Scientist: The target is a BrnT family toxin from Pseudomonadota, possibly a single domain of it, and the site is a helix with neighbouring loops.

The target sequence is MRLNWDEAKRQINLAKHGLDFVHSLEVLDSRFRWDISVIRNGEQRILSMSYAMGFLAVLTVVHTQRDSSYRVISFRCASTAEREAYLVWIENECNEP

The starting 66-residue minibinder is MVEEIRRVLKNFSESDQDETIRYAEYLKKRAKGMSLKEIVREIRIHAKKRGLSKEVFRRLLEFVLA

Structure prediction before any mutation:
Amino acid sequence: MRLNWDEAKRQINLAKHGLDFVHSLEVLDSRFRWDISVIRNGEQRILSMSYAMGFLAVLTVVHTQRDSSYRVISFRCASTAEREAYLVWIENECNEP
Amino acid sequence: MVEEIRRVLKNFSESDQDETIRYAEYLKKRAKGMSLKEIVREIRIHAKKRGLSKEVFRRLLEFVLA
């Protein structure tokens, strides 16, 4: 699966969040990845969440997936709500008898 | 990273703190060959055996998955 992005957005994201789109595969290929779908301005986007890269915070990649590629829109630390949802997901996956 | 685990264990004996940290470091190395479910189950068993709080459980999980 290939990555692509708008270069101007990559620079804005790097300046704002300190995370480079070139490393977003650390989340997208993570064994611990969880995805939710959201609609933003009538367009479907996927939020992929995982711990990765030695961070003690959940990381979020916002993207649209095309056939053979990810179109990366944002790469940042998860919001408080996203982190809690991710932790609830982990707890549900692992609480089955 | 280890310092975050010690912080949530401040009310435990130094021996218990050291044991928990050694366990976390050991599990993080083993985790390369484990599924998410296996990792979480291992931490849950350890936390129950040692009477660790939900906060400590989440810090261990965060350390291992980071």

How do they meet?

Colleague: Mainly, the binder's third and fourth helices lie against the target's helix from Arg83 to Glu93 and its loops around Phe32 and Tyr51. All structures and binding outcomes here are predictions, with no measurements behind them.

Scientist: Each design is compared with the parent sequence, the best so far. Does R59A outperform it in predicted binding?

Colleague: Yes, it outperforms, and becomes the parent sequence. Neither side chain at this fourth-helix position steadily touches the target. Binder Leu36 gains contact with target Ile90 while binder Glu4 loses its packing on target Leu56, but the contacts offer no clear explanation.

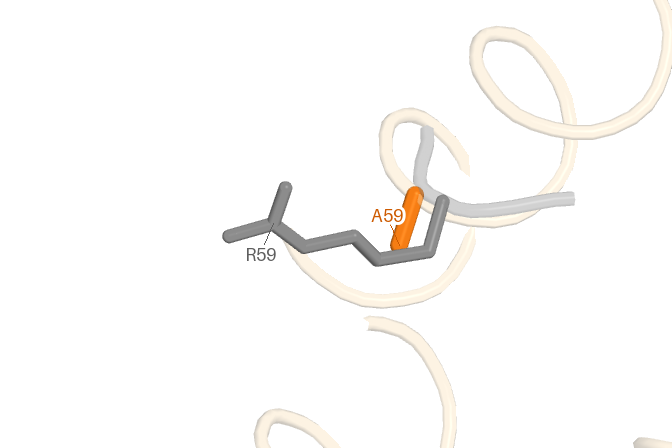
R59A, with no target residue near enough to draw; close-ups show old side chains gray, new ones orange and target residues blue. Throughout, dashed lines are the polar contacts of just the one model drawn; the text goes by what most predictions agree on, which may be fewer bonds.

Scientist: Summarise the consequence of L36F, R41S and R58D together.

Colleague: Greatly reduced predicted binding, with no reliable pose. In the parent sequence, Leu36 nestles against target Phe32, Trp89 and Ile90, Arg41 has no steady contact, and Arg58 forms salt bridges with target Glu84 and Glu91. Aspartate could repel those glutamates, though no swap is isolated.

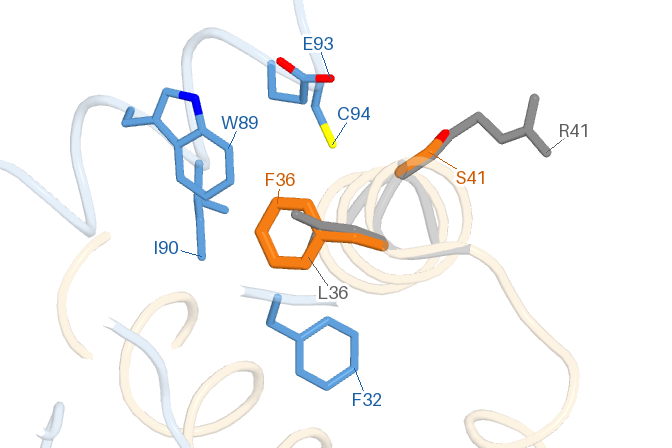
L36F and R41S overlaid on the earlier pose, with target Phe32, Trp89 and Ile90.

Scientist: What's the outcome of A31V, K32I and L65E?

Colleague: A large predicted reduction, leaving the placement uncertain. Binder Ala31 had a backbone hydrogen bond to target Arg31, which Lys32 only grazed. Binder Leu65 lay against target Phe32 and Tyr51, and putting a charge among those rings is one plausible cause.

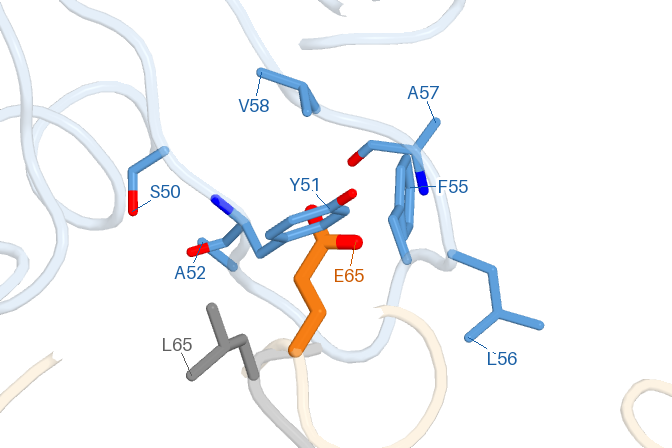
L65E overlaid on the earlier pose, near target Tyr51, Phe55 and Leu56.

Scientist: Does A31V with F57W and A66G outperform the parent sequence?

Colleague: No, it is predicted to underperform. Val31 keeps the backbone bond, Trp57 rests on target Glu91 where phenylalanine only brushed it, and binder Lys54 gains a salt bridge to that glutamate. Gly66 loses alanine's packing on target Gly54, which may outweigh those additions.

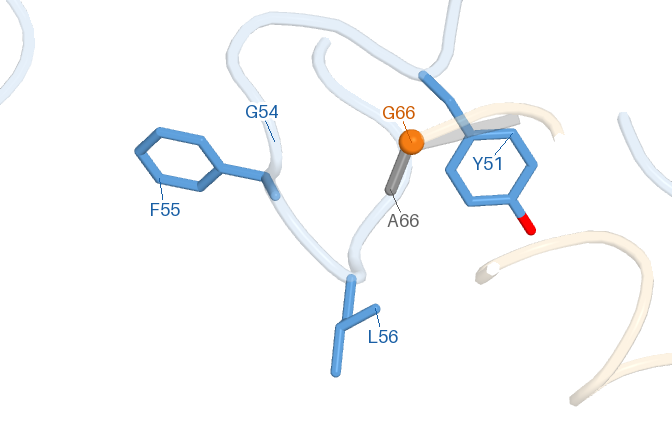
A66G beside target Tyr51, Gly54 and Phe55.

Scientist: Summarise the effect of K32R, R44N and E62R.

Colleague: Much weaker predicted binding, and no dependable pose. Binder Lys32 and Arg44 had only glancing contacts, whereas Glu62 lay against target Tyr51 and Leu56. Reversing its charge near target Arg83 could be costly, but the other swaps may contribute.

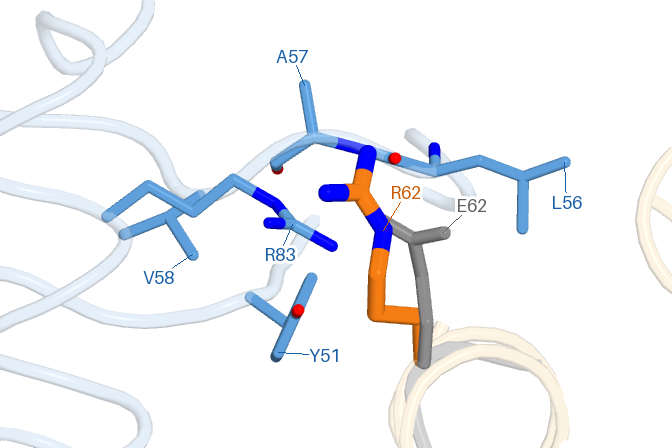
E62R overlaid on the earlier pose, with target Tyr51, Leu56 and Arg83.

Scientist: What's the outcome of M34I?

Colleague: A large predicted reduction, with no trustworthy pose. Met34, in a binder loop, hydrogen-bonds to target Arg31 through its backbone, which isoleucine could also do in principle. The contacts leave this unexplained, though a branched side chain might distort the loop.

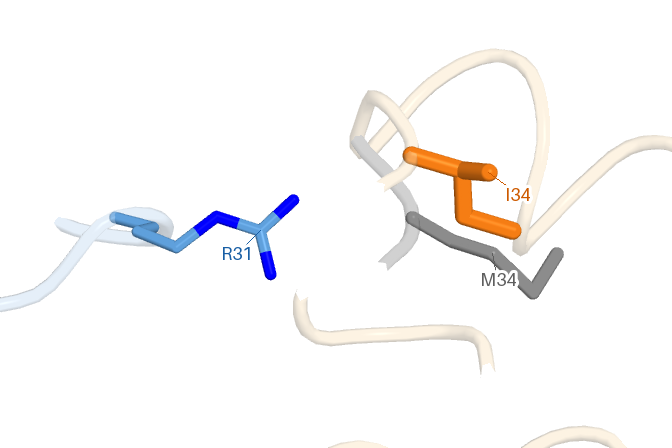
M34I next to target Arg31.

Scientist: Does the design with M34L, K54R and R58K outperform the parent sequence?

Colleague: No, it is predicted to fall far short, without a credible pose. These conservative swaps touch the loop bonded to target Arg31, a fringe contact with target Glu91, and the salt bridges from binder Arg58. Lysine keeps the charge but lacks arginine's broad hydrogen-bonding head. That may matter, though the causes cannot be separated.

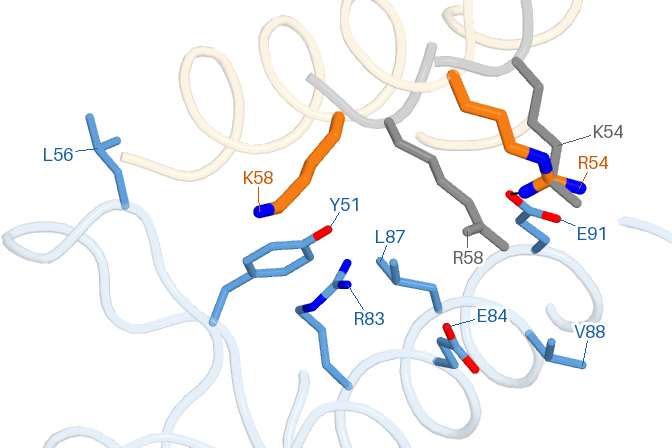
R58K and K54R facing target Glu84, Leu87 and Glu91.

Scientist: Summarise the consequence of R44K.

Colleague: Enhanced predicted binding, so this becomes the parent sequence. Arg44, on the binder's third helix, only skimmed target Glu91, Cys94 and Asn95. Lysine hydrogen-bonds to the Glu91 backbone and to Asn95. Its compact amine seems better suited to the end of the target helix, where backbone carbonyls tend to be free.

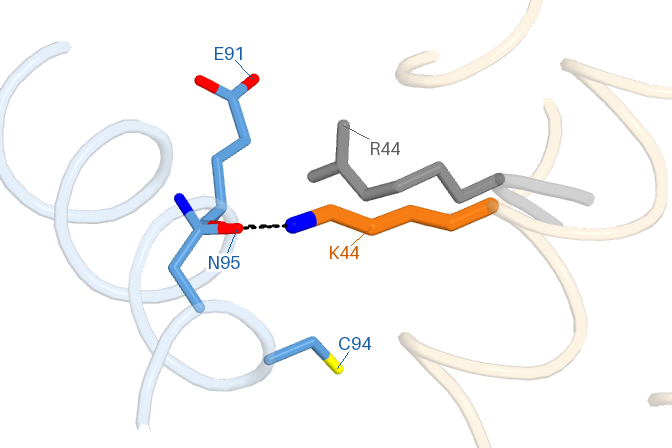
R44K with target Glu91, Cys94 and Asn95.

Scientist: What's the outcome of L65G?

Colleague: A steep predicted reduction, and the pose becomes unreliable. Glycine removes the side chain that covered target Phe32 and Tyr51, and can also loosen the binder's fourth helix. Together with the design containing L65E, this suggests those rings want a hydrophobic partner.

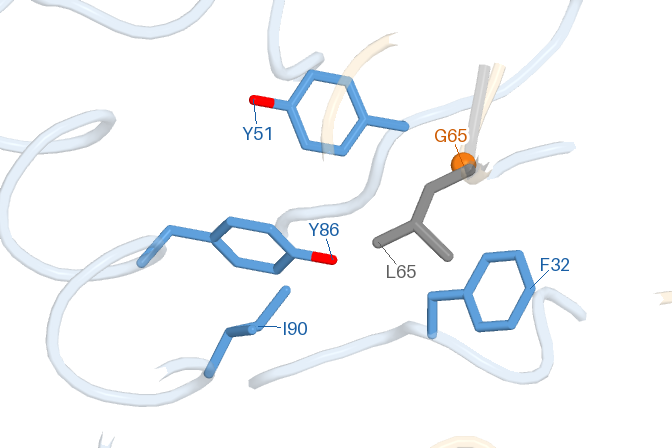
L65G overlaid on the earlier pose, with target Phe32, Tyr51, Tyr86 and Ile90.

Scientist: Does A31S with K54R and R58Y outperform the parent sequence?

Colleague: No, predicted binding is far poorer, with no convincing pose. Ala31 bonded through its backbone and Lys54 made little contact, so the clearest chemical loss is the charge of Arg58 beside target Glu84 and Glu91. Its share of the result is uncertain.

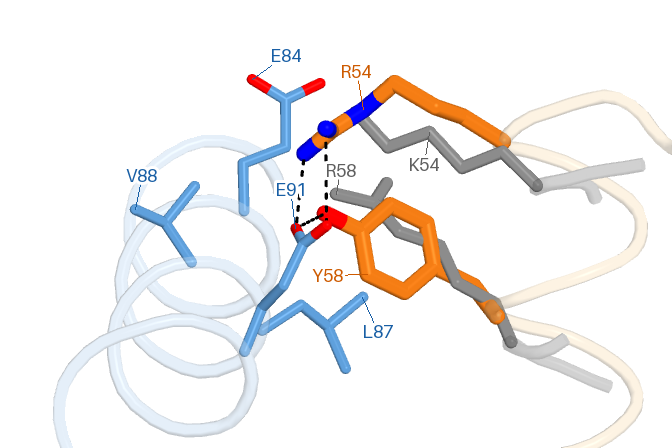
R58Y and K54R near target Glu84, Leu87 and Glu91.

Scientist: Summarise the effect of R58L alone.

Colleague: Sharply reduced predicted binding, with the placement unresolved. Leucine might imitate arginine's packing on target Leu87, but cannot form its salt bridges. Since the designs with aspartate, lysine and tyrosine here also fare badly, arginine's combination of charge, reach and shape probably matters, despite the like charge of target Arg83 nearby.

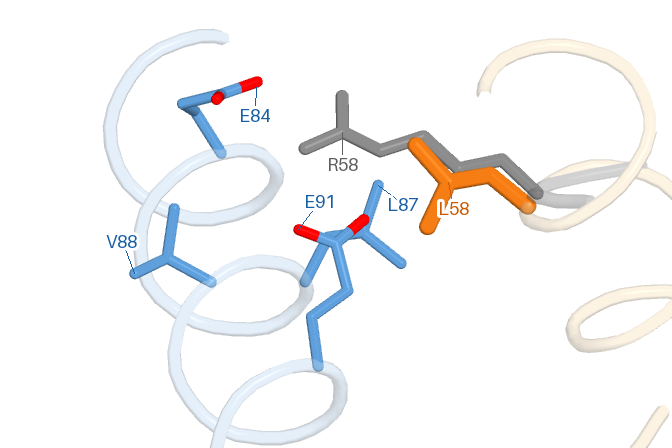
R58L overlaid on the earlier pose, with target Glu84, Leu87 and Glu91.

Scientist: What's the outcome of L36N?

Colleague: A large predicted reduction, with no settled pose. Leu36, early in the binder's third helix, fits against target Phe32, Trp89 and Ile90. Asparagine is similar in size but polar, and would probably shed water there without finding good hydrogen-bond partners.

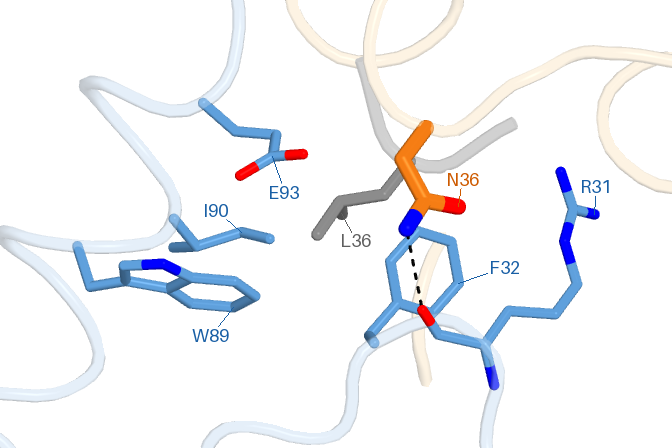
L36N beside target Phe32, Trp89 and Ile90.

Scientist: Does E4K outperform the parent sequence?

Colleague: No, it is predicted to underperform badly. Glu4, on the binder's first helix, only brushes target Leu56. Lysine puts a positive charge close to target Arg83, so repulsion is the likely reason. Even a peripheral residue can matter through its charge.

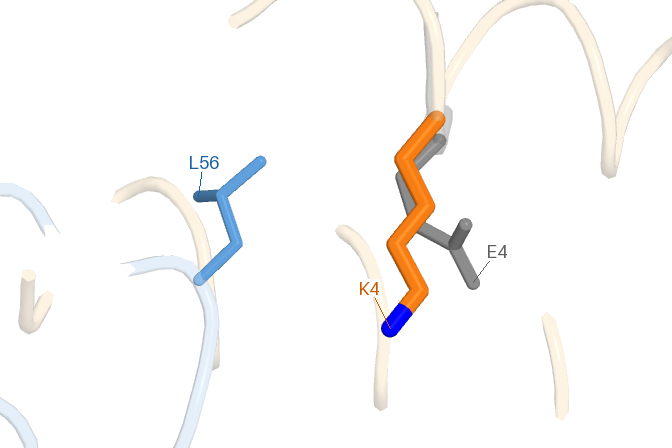
E4K near target Leu56.

Scientist: Summarise the consequence of L36M, L61A and A66I.

Colleague: Reduced predicted binding. Met36 keeps leucine's hydrophobic partners and reaches target Cys94, while Ile66 adds target Tyr51 to its Gly54 contact. Binder Lys37, Arg41 and Lys54 also gain contacts with target Asn95, Glu93 and Glu91, respectively. But Ala61 loses leucine's hold on target Ile90, and that gap may cost more than the rest supplies.

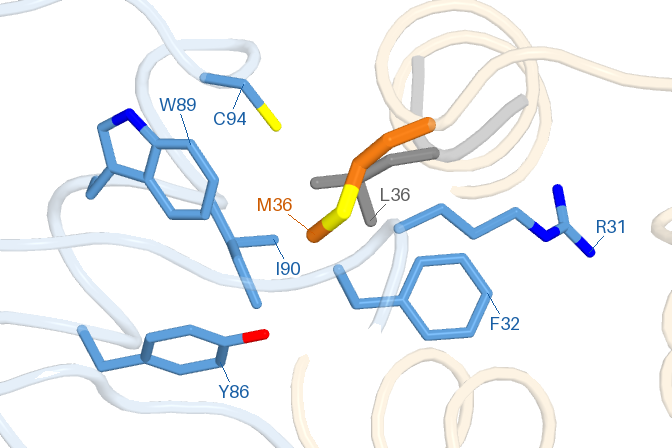
L36M among target Phe32, Trp89, Ile90 and Cys94.

Scientist: What's the outcome of E62V?

Colleague: A large predicted reduction, with no reliable placement. In the current parent sequence, Glu62 lies against target Tyr51 and Leu56, hydrogen-bonds to the tyrosine and forms a salt bridge with target Arg83. Valine can make neither polar interaction. As with the design containing E62R, losing the acid seems costly.

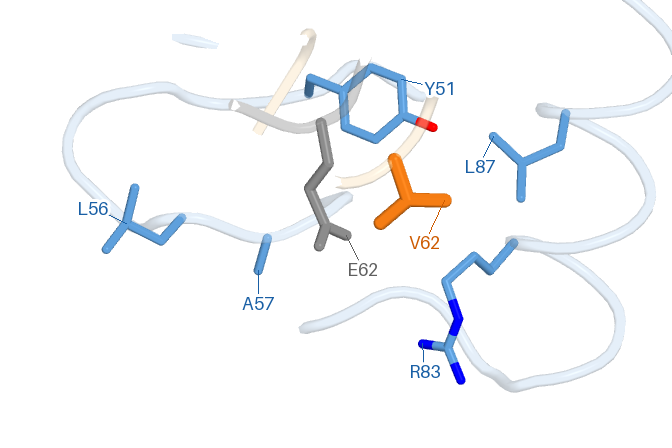
E62V with target Tyr51, Leu56 and Arg83.

Scientist: Does A66G alone outperform the parent sequence?

Colleague: No, it is predicted to underperform. The binder's terminal alanine rests on target Gly54, whereas glycine only grazes that loop. Binder Glu62 also loses its hydrogen bond to target Tyr51 and salt bridge to Arg83, suggesting that the methyl group steadies this end of the binder.

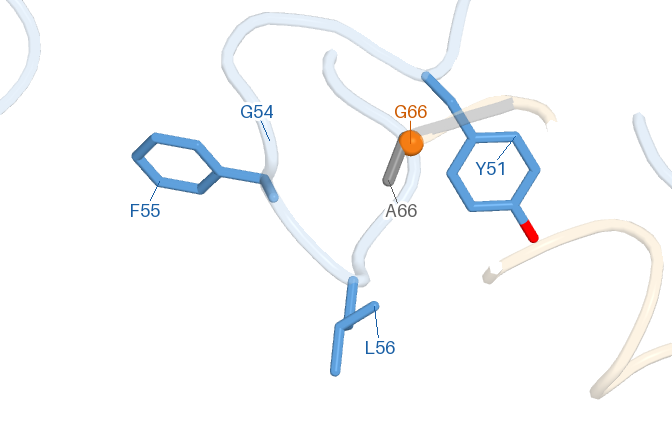
A66G beside target Tyr51, Gly54, Phe55 and Leu56.

Scientist: Summarise the effect of I5L, H46F and L61I.

Colleague: Enhanced predicted binding, and all three are kept. Ile61 preserves leucine's contact with target Ile90, while binder positions 5 and 46 have no steady target contact before or after. A better fit or firmer fold is possible, but the contacts do not explain the gain or single out a swap.

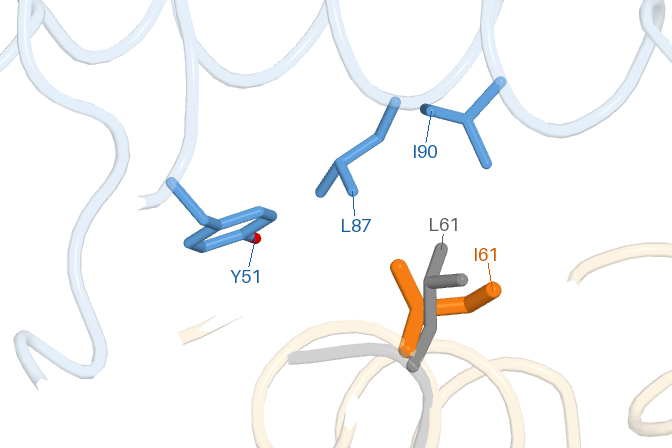
L61I with target Tyr51, Leu87 and Ile90.

Scientist: Which design is best overall?

Colleague: That one, carrying I5L, R44K, H46F, R59A and L61I. It is predicted to bind far better than the start, with a confidently modelled interface.

Its sequence is MVEELRRVLKNFSESDQDETIRYAEYLKKRAKGMSLKEIVREIKIFAKKRGLSKEVFRALIEFVLA

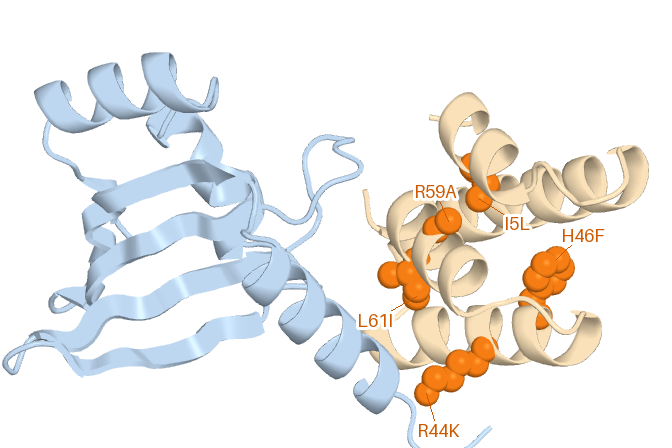
The final complex, with the target pale blue, the binder pale orange and the changed side chains as orange spheres.

Scientist: So what does this target want from a binder?

Colleague: The predictions favor hydrophobic cover for target Phe32, Tyr51, Trp89 and Ile90, supplied by binder Leu36, Leu65 and a leucine or isoleucine at 61, with Ile39 and Val40 alongside. Around that core, they favor binder Arg58 pairing with target Glu84 and Glu91, Glu62 bonding to target Tyr51, and Lys44 reaching the backbone at the end of the target helix. They also favor keeping Met34 in the loop beside target Arg31, and Ala66 against target Gly54.

The changes they disfavor are polar or shortened side chains in the hydrophobic core, replacing Arg58 or Glu62, isoleucine at 34, glycine at 66, and a positive charge at binder position 4 near target Arg83.